# A nanobody against a phage tail protein

Our target is a phage tail protein, or possibly one domain of it. The site is mostly helical, and it mixes acidic side chains with hydrophobic patches and a polar loop.

Here is the target: MKIKVSQLSNRVHEVKRSNRNMEKMYDLQLMMAKADDIADMEPVEIIKIQRDMLHDSIDFLTTVLGLNKQETEKLGDLEFADTIQAVNYTFERMMGMSDEDIDLAAKKQDASKSKD

And here is the starting nanobody: QVQLQESGGGTVQPGGSLKLSCSAAPEDASRFKIVGWFRQAPGQEREFVAGIRRAFDITYYADSVKGRFTISRDNAMNAVYLQMNSVKAEDTAVYYCAATTRTVLQPYISLMEYWGQGTQVTVSS

Backbone model:
Amino acid sequence: MKIKVSQLSNRVHEVKRSNRNMEKMYDLQLMMAKADDIADMEPVEIIKIQRDMLHDSIDFLTTVLGLNKQETEKLGDLEFADTIQAVNYTFERMMGMSDEDIDLAAKKQDASKSKD
Amino acid sequence: QVQLQESGGGTVQPGGSLKLSCSAAPEDASRFKIVGWFRQAPGQEREFVAGIRRAFDITYYADSVKGRFTISRDNAMNAVYLQMNSVKAEDTAVYYCAATTRTVLQPYISLMEYWGQGTQVTVSS
Repeated sequence: MKIKVSQLSNRVHEVKRSNRNMEKMYDLQLMMAKADDIADMEPVEIIKIQRDMLHDSIDFLTTVLGLNKQETEKLGDLEFADTIQAVNYTFERMMGMSDEDIDLAAKKQDASKSKD
Repeated sequence: QVQLQESGGGTVQPGGSLKLSCSAAPEDASRFKIVGWFRQAPGQEREFVAGIRRAFDITYYADSVKGRFTISRDNAMNAVYLQMNSVKAEDTAVYYCAATTRTVLQPYISLMEYWGQGTQVTVSS
């Protein structure tokens, strides 16, 4: 499938839904869900999970999108929140949502601001 | 019943600043995975403004407010804040706090389970 991740570039990426890429997606999703559900985490565990989330997010985007050197350097300069937004968008597209499906789910929040 | 309480709305001049607050009872707030701010201008659909995921305080911003608004939280008071800086006429709207207990990828409006009553922000032109 073809996707564009605006946080990184205007380039269109060919994303394969290979078993390897899907496994990377599921592993990262499970890590993110674990972080959402854990109450009473010890401070050192929180740091380890956040570091691993950042590392795995960068690896996921780099591998799945086939990032070039310029895009990889830009990814390294993003703030964590922007990296997570890029990851979540890539997840939605890999799970079969079109850009139109995503816009509908958001109830066109950005489209209303682009009008008069 | 889960109740979200917004405060801090009012009138502000263009280029000015305003801080909105959203609070809930501690037993409710401890279950929220994402808390967000949404806004609705007259005749417009409600739109996403900003959100914060409790896991690692991951923040989300609409492009129209990024760099001007900052979302944050205070666990001691179980409150979420929206600091609005460099406000513009187009920021005039009713601002709603919303929350979800669900594990979701994005703070989409349809995924929010609980809503506040709203607070008016007016940027005088």

Every structure and every verdict on binding comes from prediction, with nothing measured. Residues are numbered sequentially along each chain, without an antibody scheme. Each variant is made from the running best and compared with it.

## CDR3 and the surface around target Glu92

We begin with Ile58Phe and Tyr108Ile. In the binder's CDR2, Ile58 rests against target Phe80, Ala81 and Ile84. In CDR3, Tyr108 hydrogen-bonds to target Glu92 and lies against Ala105 and Ala106. The prediction, in summary, is a large setback. No reliable complex emerges, and either substitution could be responsible.

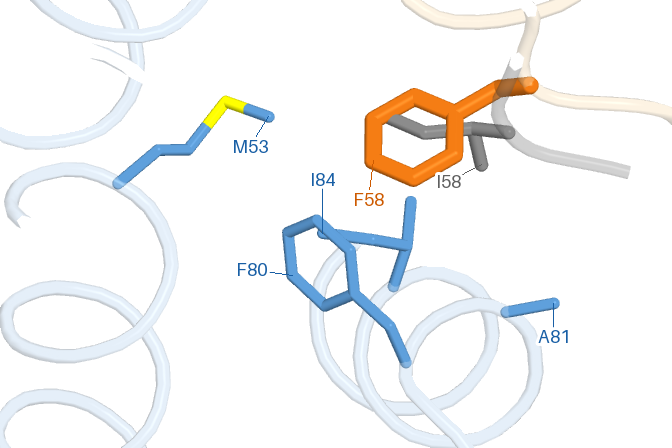
Ile58Phe near target Phe80, Ala81 and Ile84, with the old side chain gray, the new one orange and target residues blue. Dashes in these pictures mark polar contacts in a single prediction; the description keeps to bonds found in a majority of the models.

Next, Tyr108Arg alone replaces that partner of target Glu92. Placed in the running best, it shifts predicted binding sharply for the worse, with no dependable pose. Arginine could in principle pair with glutamate, so a complementary charge apparently cannot stand in for the tyrosine's ring and hydroxyl.

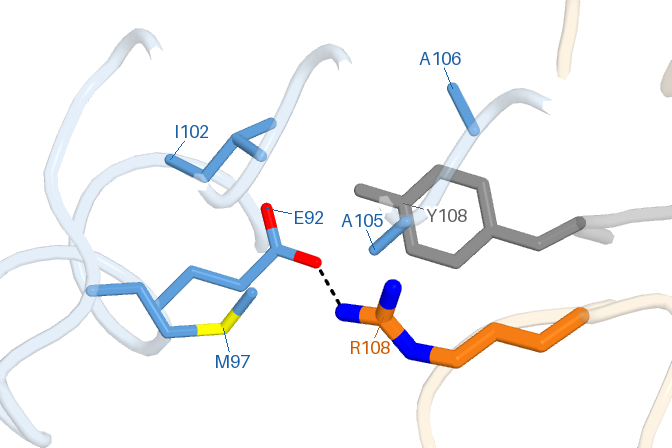
Tyr108Arg beside target Glu92, Ala105 and Ala106.

Tyr108Phe removes just that hydroxyl, while Ile109Ser changes a neighbor that grazes target Ala105, Ala106 and Lys107. The model reports greatly impaired binding and cannot place the nanobody with confidence. Losing the bond to Glu92 is a plausible cause, though the serine may contribute.

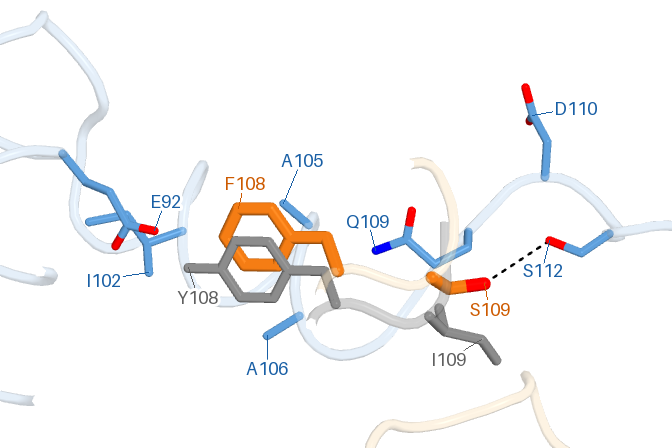
Tyr108Phe and Ile109Ser near target Glu92, Ala105, Ala106 and Gln109.

Now Tyr108Phe comes with Ala55Lys, at a CDR2 position touching target Ala35. Per the model, the pair probably impairs recognition severely, and the pose is again uncertain. The lysine may be too bulky, but both phenylalanine variants lack the hydroxyl, which suggests that it matters.

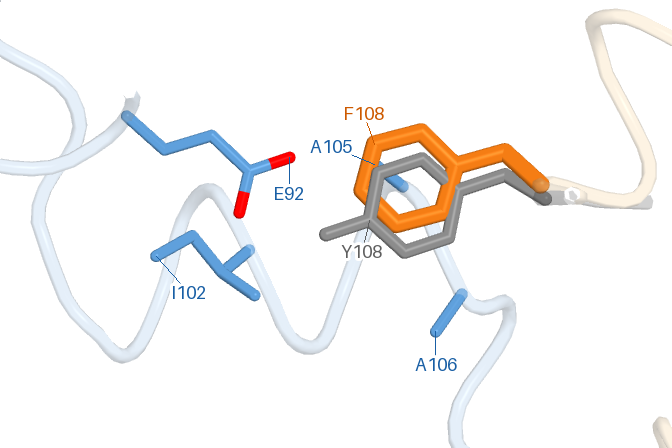
Tyr108Phe, laid onto the earlier design's pose, near target Glu92, Ala105 and Ala106.

Tyr60His changes a CDR2 residue lying against target Gln85, and Tyr108Val changes the partner of Glu92. The computed result is a major setback, without a trustworthy pose. Valine has neither tyrosine's reach nor its hydroxyl, although we cannot separate its effect from the histidine's. The starting design remains the running best.

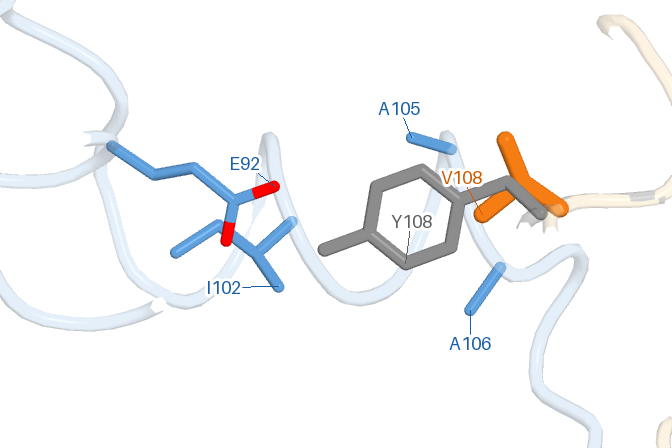
Tyr108Val, laid onto the earlier design's pose, near target Glu92, Ala105 and Ala106.

## The acidic patch at target Asp36

Thr103Ser removes a methyl group from a CDR3 residue that leans on target Ala33. In the running best, it shifts predicted binding very favorably. Ser103 now sits against target Asp36 and hydrogen-bonds to it, while binder Ala55 loses its contact with Ala35. The unbranched side chain probably lets the hydroxyl turn toward the carboxylate. We carry Ser103 forward.

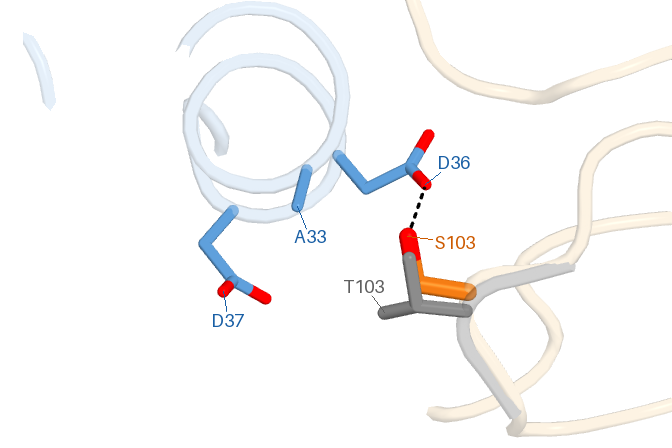
Thr103Ser beside target Ala33, Asp36 and Asp37.

Consider Arg53Lys with Tyr60Arg, both in CDR2. Arg53 forms a salt bridge with target Asp36, and Tyr60 now only brushes target Gln85 and Asn88. The model returns essentially unaltered binding. Lys53 keeps the salt bridge and Arg60 settles against Gln85, so preserving the charge at 53 seems sufficient here. Neither substitution is kept.

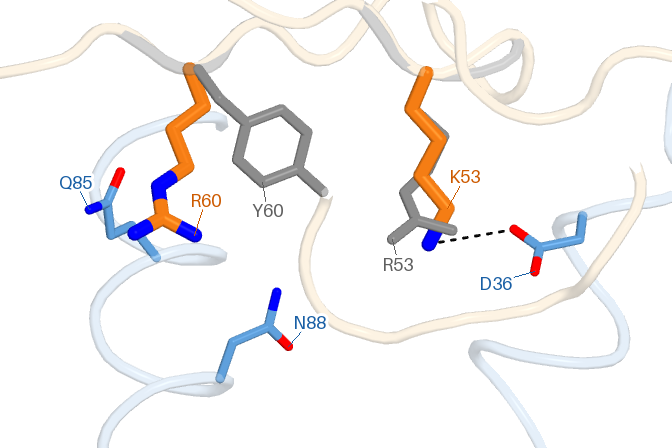
Tyr60Arg and Arg53Lys with target Asp36, Gln85 and Asn88.

## The target loop around Lys108 and Gln109

Ile109Leu alters a binder residue now resting on target Lys108 and Gln109, and Ser103Thr alters the hydrogen-bond partner of Asp36. According to the model, recognition probably suffers greatly. Leu109 retains only Lys108. Thr103 returns to Ala33 and gives up the Asp36 bond, while binder Ala55 regains Ala35. Undoing the earlier gain could explain the drop, so the leucine's own effect is unknown.

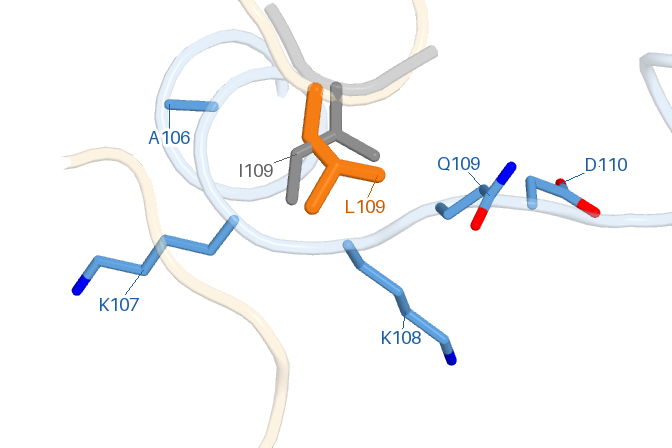
Ile109Leu near target Lys107, Lys108 and Gln109.

Next come Ser110His and Tyr114Lys in CDR3. Ser110 skims target Lys108 and Asp110, and Tyr114 has no lasting contact. In sum, the prediction is an improvement. His110 lies against target Ala105 and Lys108, while Lys114 makes no consistent contact. The binder's framework residues Glu45 and Arg46 engage target Gln109, the latter through a backbone hydrogen bond, and Ile109 lets go of Lys108. The broader footprint may help, but neither substitution can claim the credit alone. We keep both.

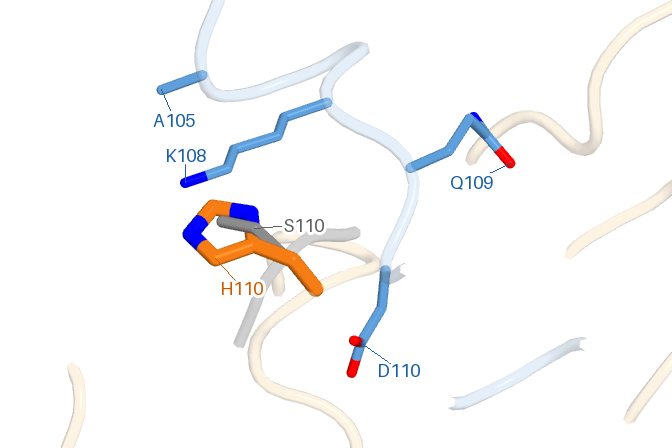
Ser110His beside target Ala105, Lys108, Gln109 and Asp110.

## CDR2 and CDR3 across the site

Arg53Tyr replaces the binder's salt bridge partner for target Asp36. Introduced into the running best, it moves predicted binding far in the unfavorable direction, and no convincing pose remains. Since lysine can be tolerated here, the likely problem is the lost positive charge, perhaps compounded by the rigid ring.

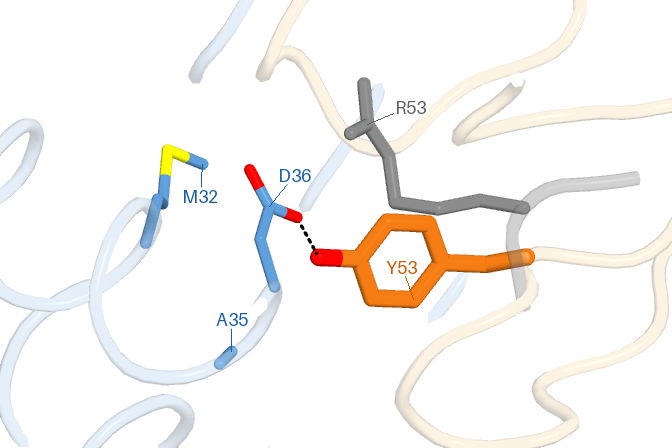
Arg53Tyr near target Met32, Ala35 and Asp36.

Arg102Lys changes a CDR3 residue with no stable target contact, and His110Ser removes the ring lying on target Ala105 and Lys108. Modelled binding comes out about the same. Neither new residue holds a contact, and binder Glu45 loses its packing against Gln109. His110 therefore looks dispensable, and its contacts do not readily explain the earlier gain. The running best stays as it is.

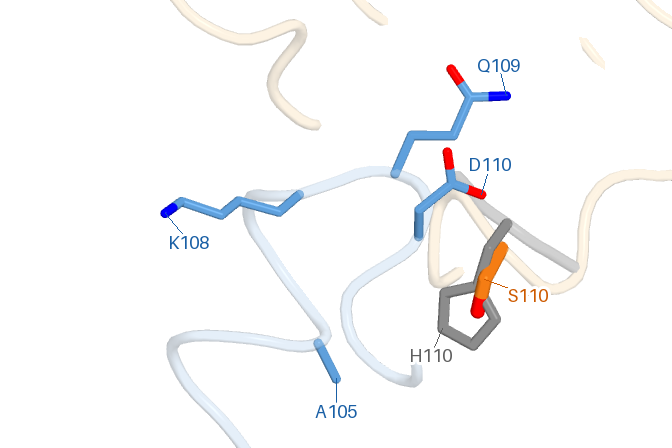
His110Ser near target Ala105, Lys108 and Gln109.

Now take Ile58Leu and Tyr60Met. Ile58 sits on target Phe80, Ala81 and Ile84, while Tyr60 lightly touches Gln85 and Asn88. Per the model, the pair probably enhances recognition. Leu58 covers the same patch, Met60 only grazes Gln85, and binder Ala55 again meets target Ala35. Different branching at 58 or a slimmer residue at 60 may let CDR2 settle better, but the contacts change too little to tell. Both go forward.

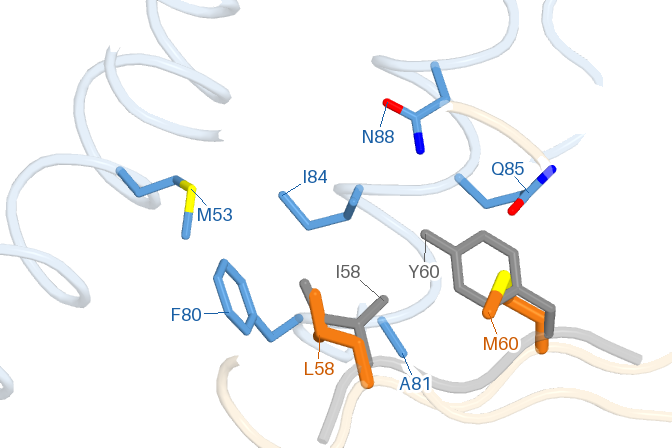
Ile58Leu and Tyr60Met with target Phe80, Ala81, Ile84 and Gln85.

Ser103Lys and Tyr108Met replace residues that hydrogen-bond to target Asp36 and Glu92, respectively. The predicted verdict is a large setback, with no reliable arrangement of the complex. Both hydroxyls are gone, and losing Tyr108 might be enough by itself, so we learn little about lysine at 103.

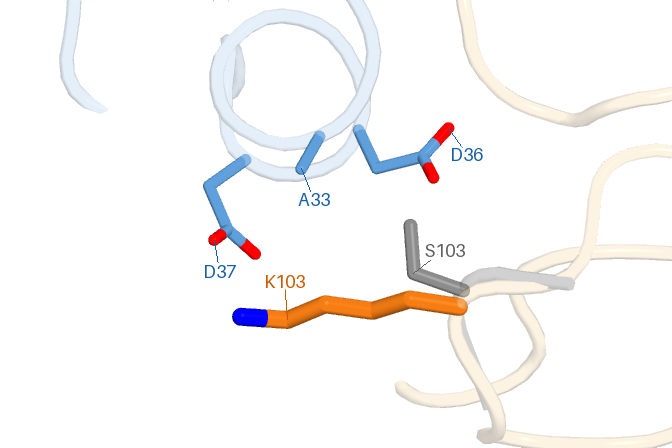
Ser103Lys, laid onto the earlier design's pose, near target Ala33, Asp36 and Asp37.

Arg53Lys and Ser103Gly both change partners of target Asp36. Placed in the running best, they weaken predicted binding substantially. Lys53 loses the salt bridge and merely brushes target Asn88, and Gly103 scarcely reaches Asp36. Binder Lys33 also loses its salt bridge to Asp37, and Ala55 leaves Ala35. Lys53 holds its bridge when Ser103 is present, which suggests that the serine helps organize this patch.

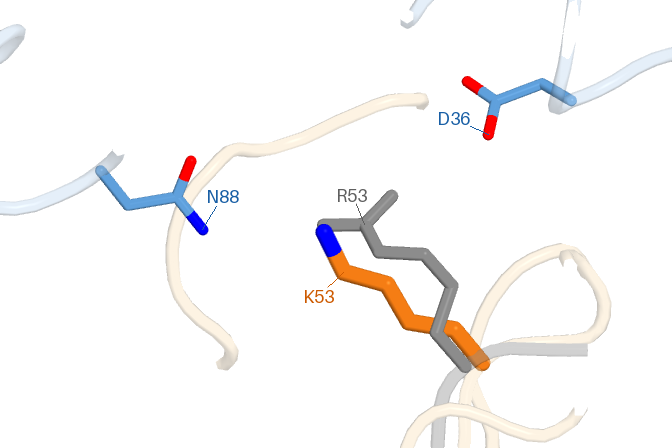
Arg53Lys with target Asp36 and Asn88.

Leu58Arg changes the residue covering target Phe80, Ala81 and Ile84. The model gives severely impaired binding and no settled pose. This hydrophobic patch accommodates isoleucine and leucine, and burying a long, charged side chain there is probably costly.

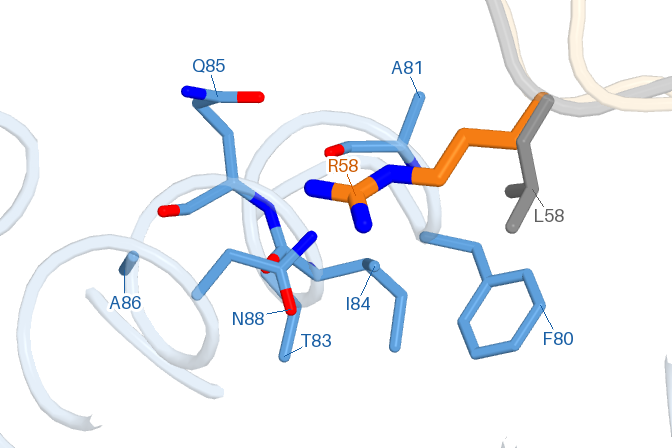
Leu58Arg, laid onto the earlier design's pose, near target Phe80, Ala81 and Ile84.

Ala55Val comes with Leu105Tyr. Ala55 touches target Ala35, while Leu105 in CDR3 nestles against target Asn88 and Phe91 and makes a backbone hydrogen bond to Asn88. The model suggests that recognition is probably much poorer. Val55 touches Ala35 and Asp36. Tyr105 bonds to the backbone of target Met32 and contacts Met32, Ile84 and Asn88, but the Phe91 contact and the Asn88 bond disappear.

Elsewhere, binder Gln106 gains contact with Asn88, yet Lys33 loses its bridge to target Asp37, Arg46 its bond to Gln109, and His110 its contact with Lys108. Extra bulk at either substituted position may be nudging the whole nanobody out of place.

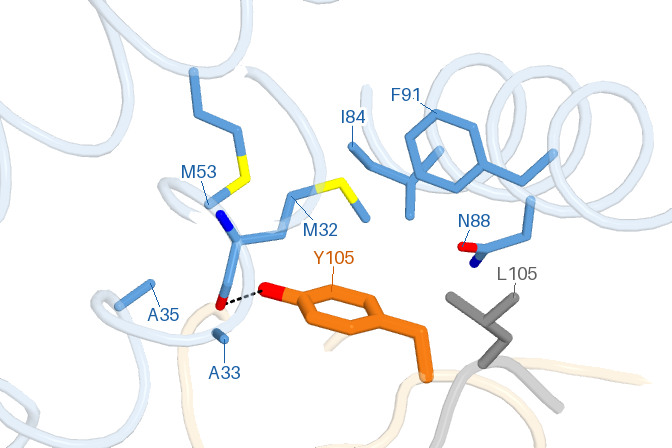
Leu105Tyr among target Met32, Ile84, Asn88 and Phe91.

## The whole interface

The overall best carries Ile58Leu, Tyr60Met, Thr103Ser, Ser110His and Tyr114Lys. Its predicted binding is far better than the starting design's, and its interface is modelled with confidence.

Here is its sequence: QVQLQESGGGTVQPGGSLKLSCSAAPEDASRFKIVGWFRQAPGQEREFVAGIRRAFDLTMYADSVKGRFTISRDNAMNAVYLQMNSVKAEDTAVYYCAATTRSVLQPYIHLMEKWGQGTQVTVSS

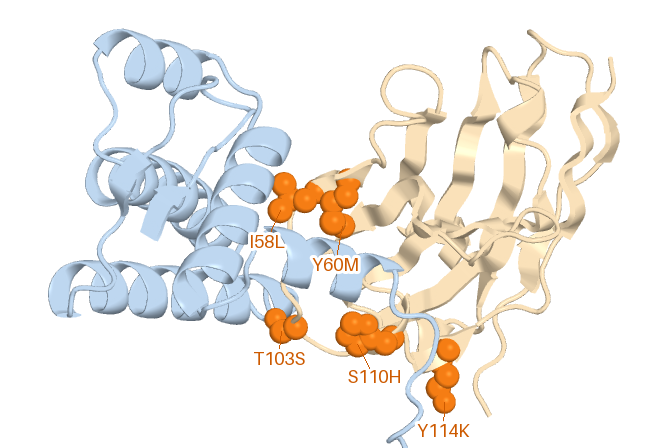
The final complex, with the target pale blue, the binder pale orange and side chains that differ from the start as orange spheres.

So what does this target want? At its acidic Asp36 and Asp37, the predictions favor positive charges at binder positions 33 and 53, together with a small hydroxyl at 103. Serine there is the clearest single gain. On the hydrophobic surface, they favor an aliphatic residue at 58 beside binder Phe56, which is never varied and covers target Ile49, Met53 and Phe80.

Along CDR3, they favor keeping Leu105 against target Asn88 and Phe91, Gln106 bonded to Gln85 and Glu92, and especially Tyr108 bonded to Glu92. Binder positions 60 and 110 appear more permissive.

The predictions argue against replacing Tyr108, removing the charge at 53 or adding one at 58. More tentatively, because the substitutions come in pairs, they also discourage extra bulk at 55 and 105.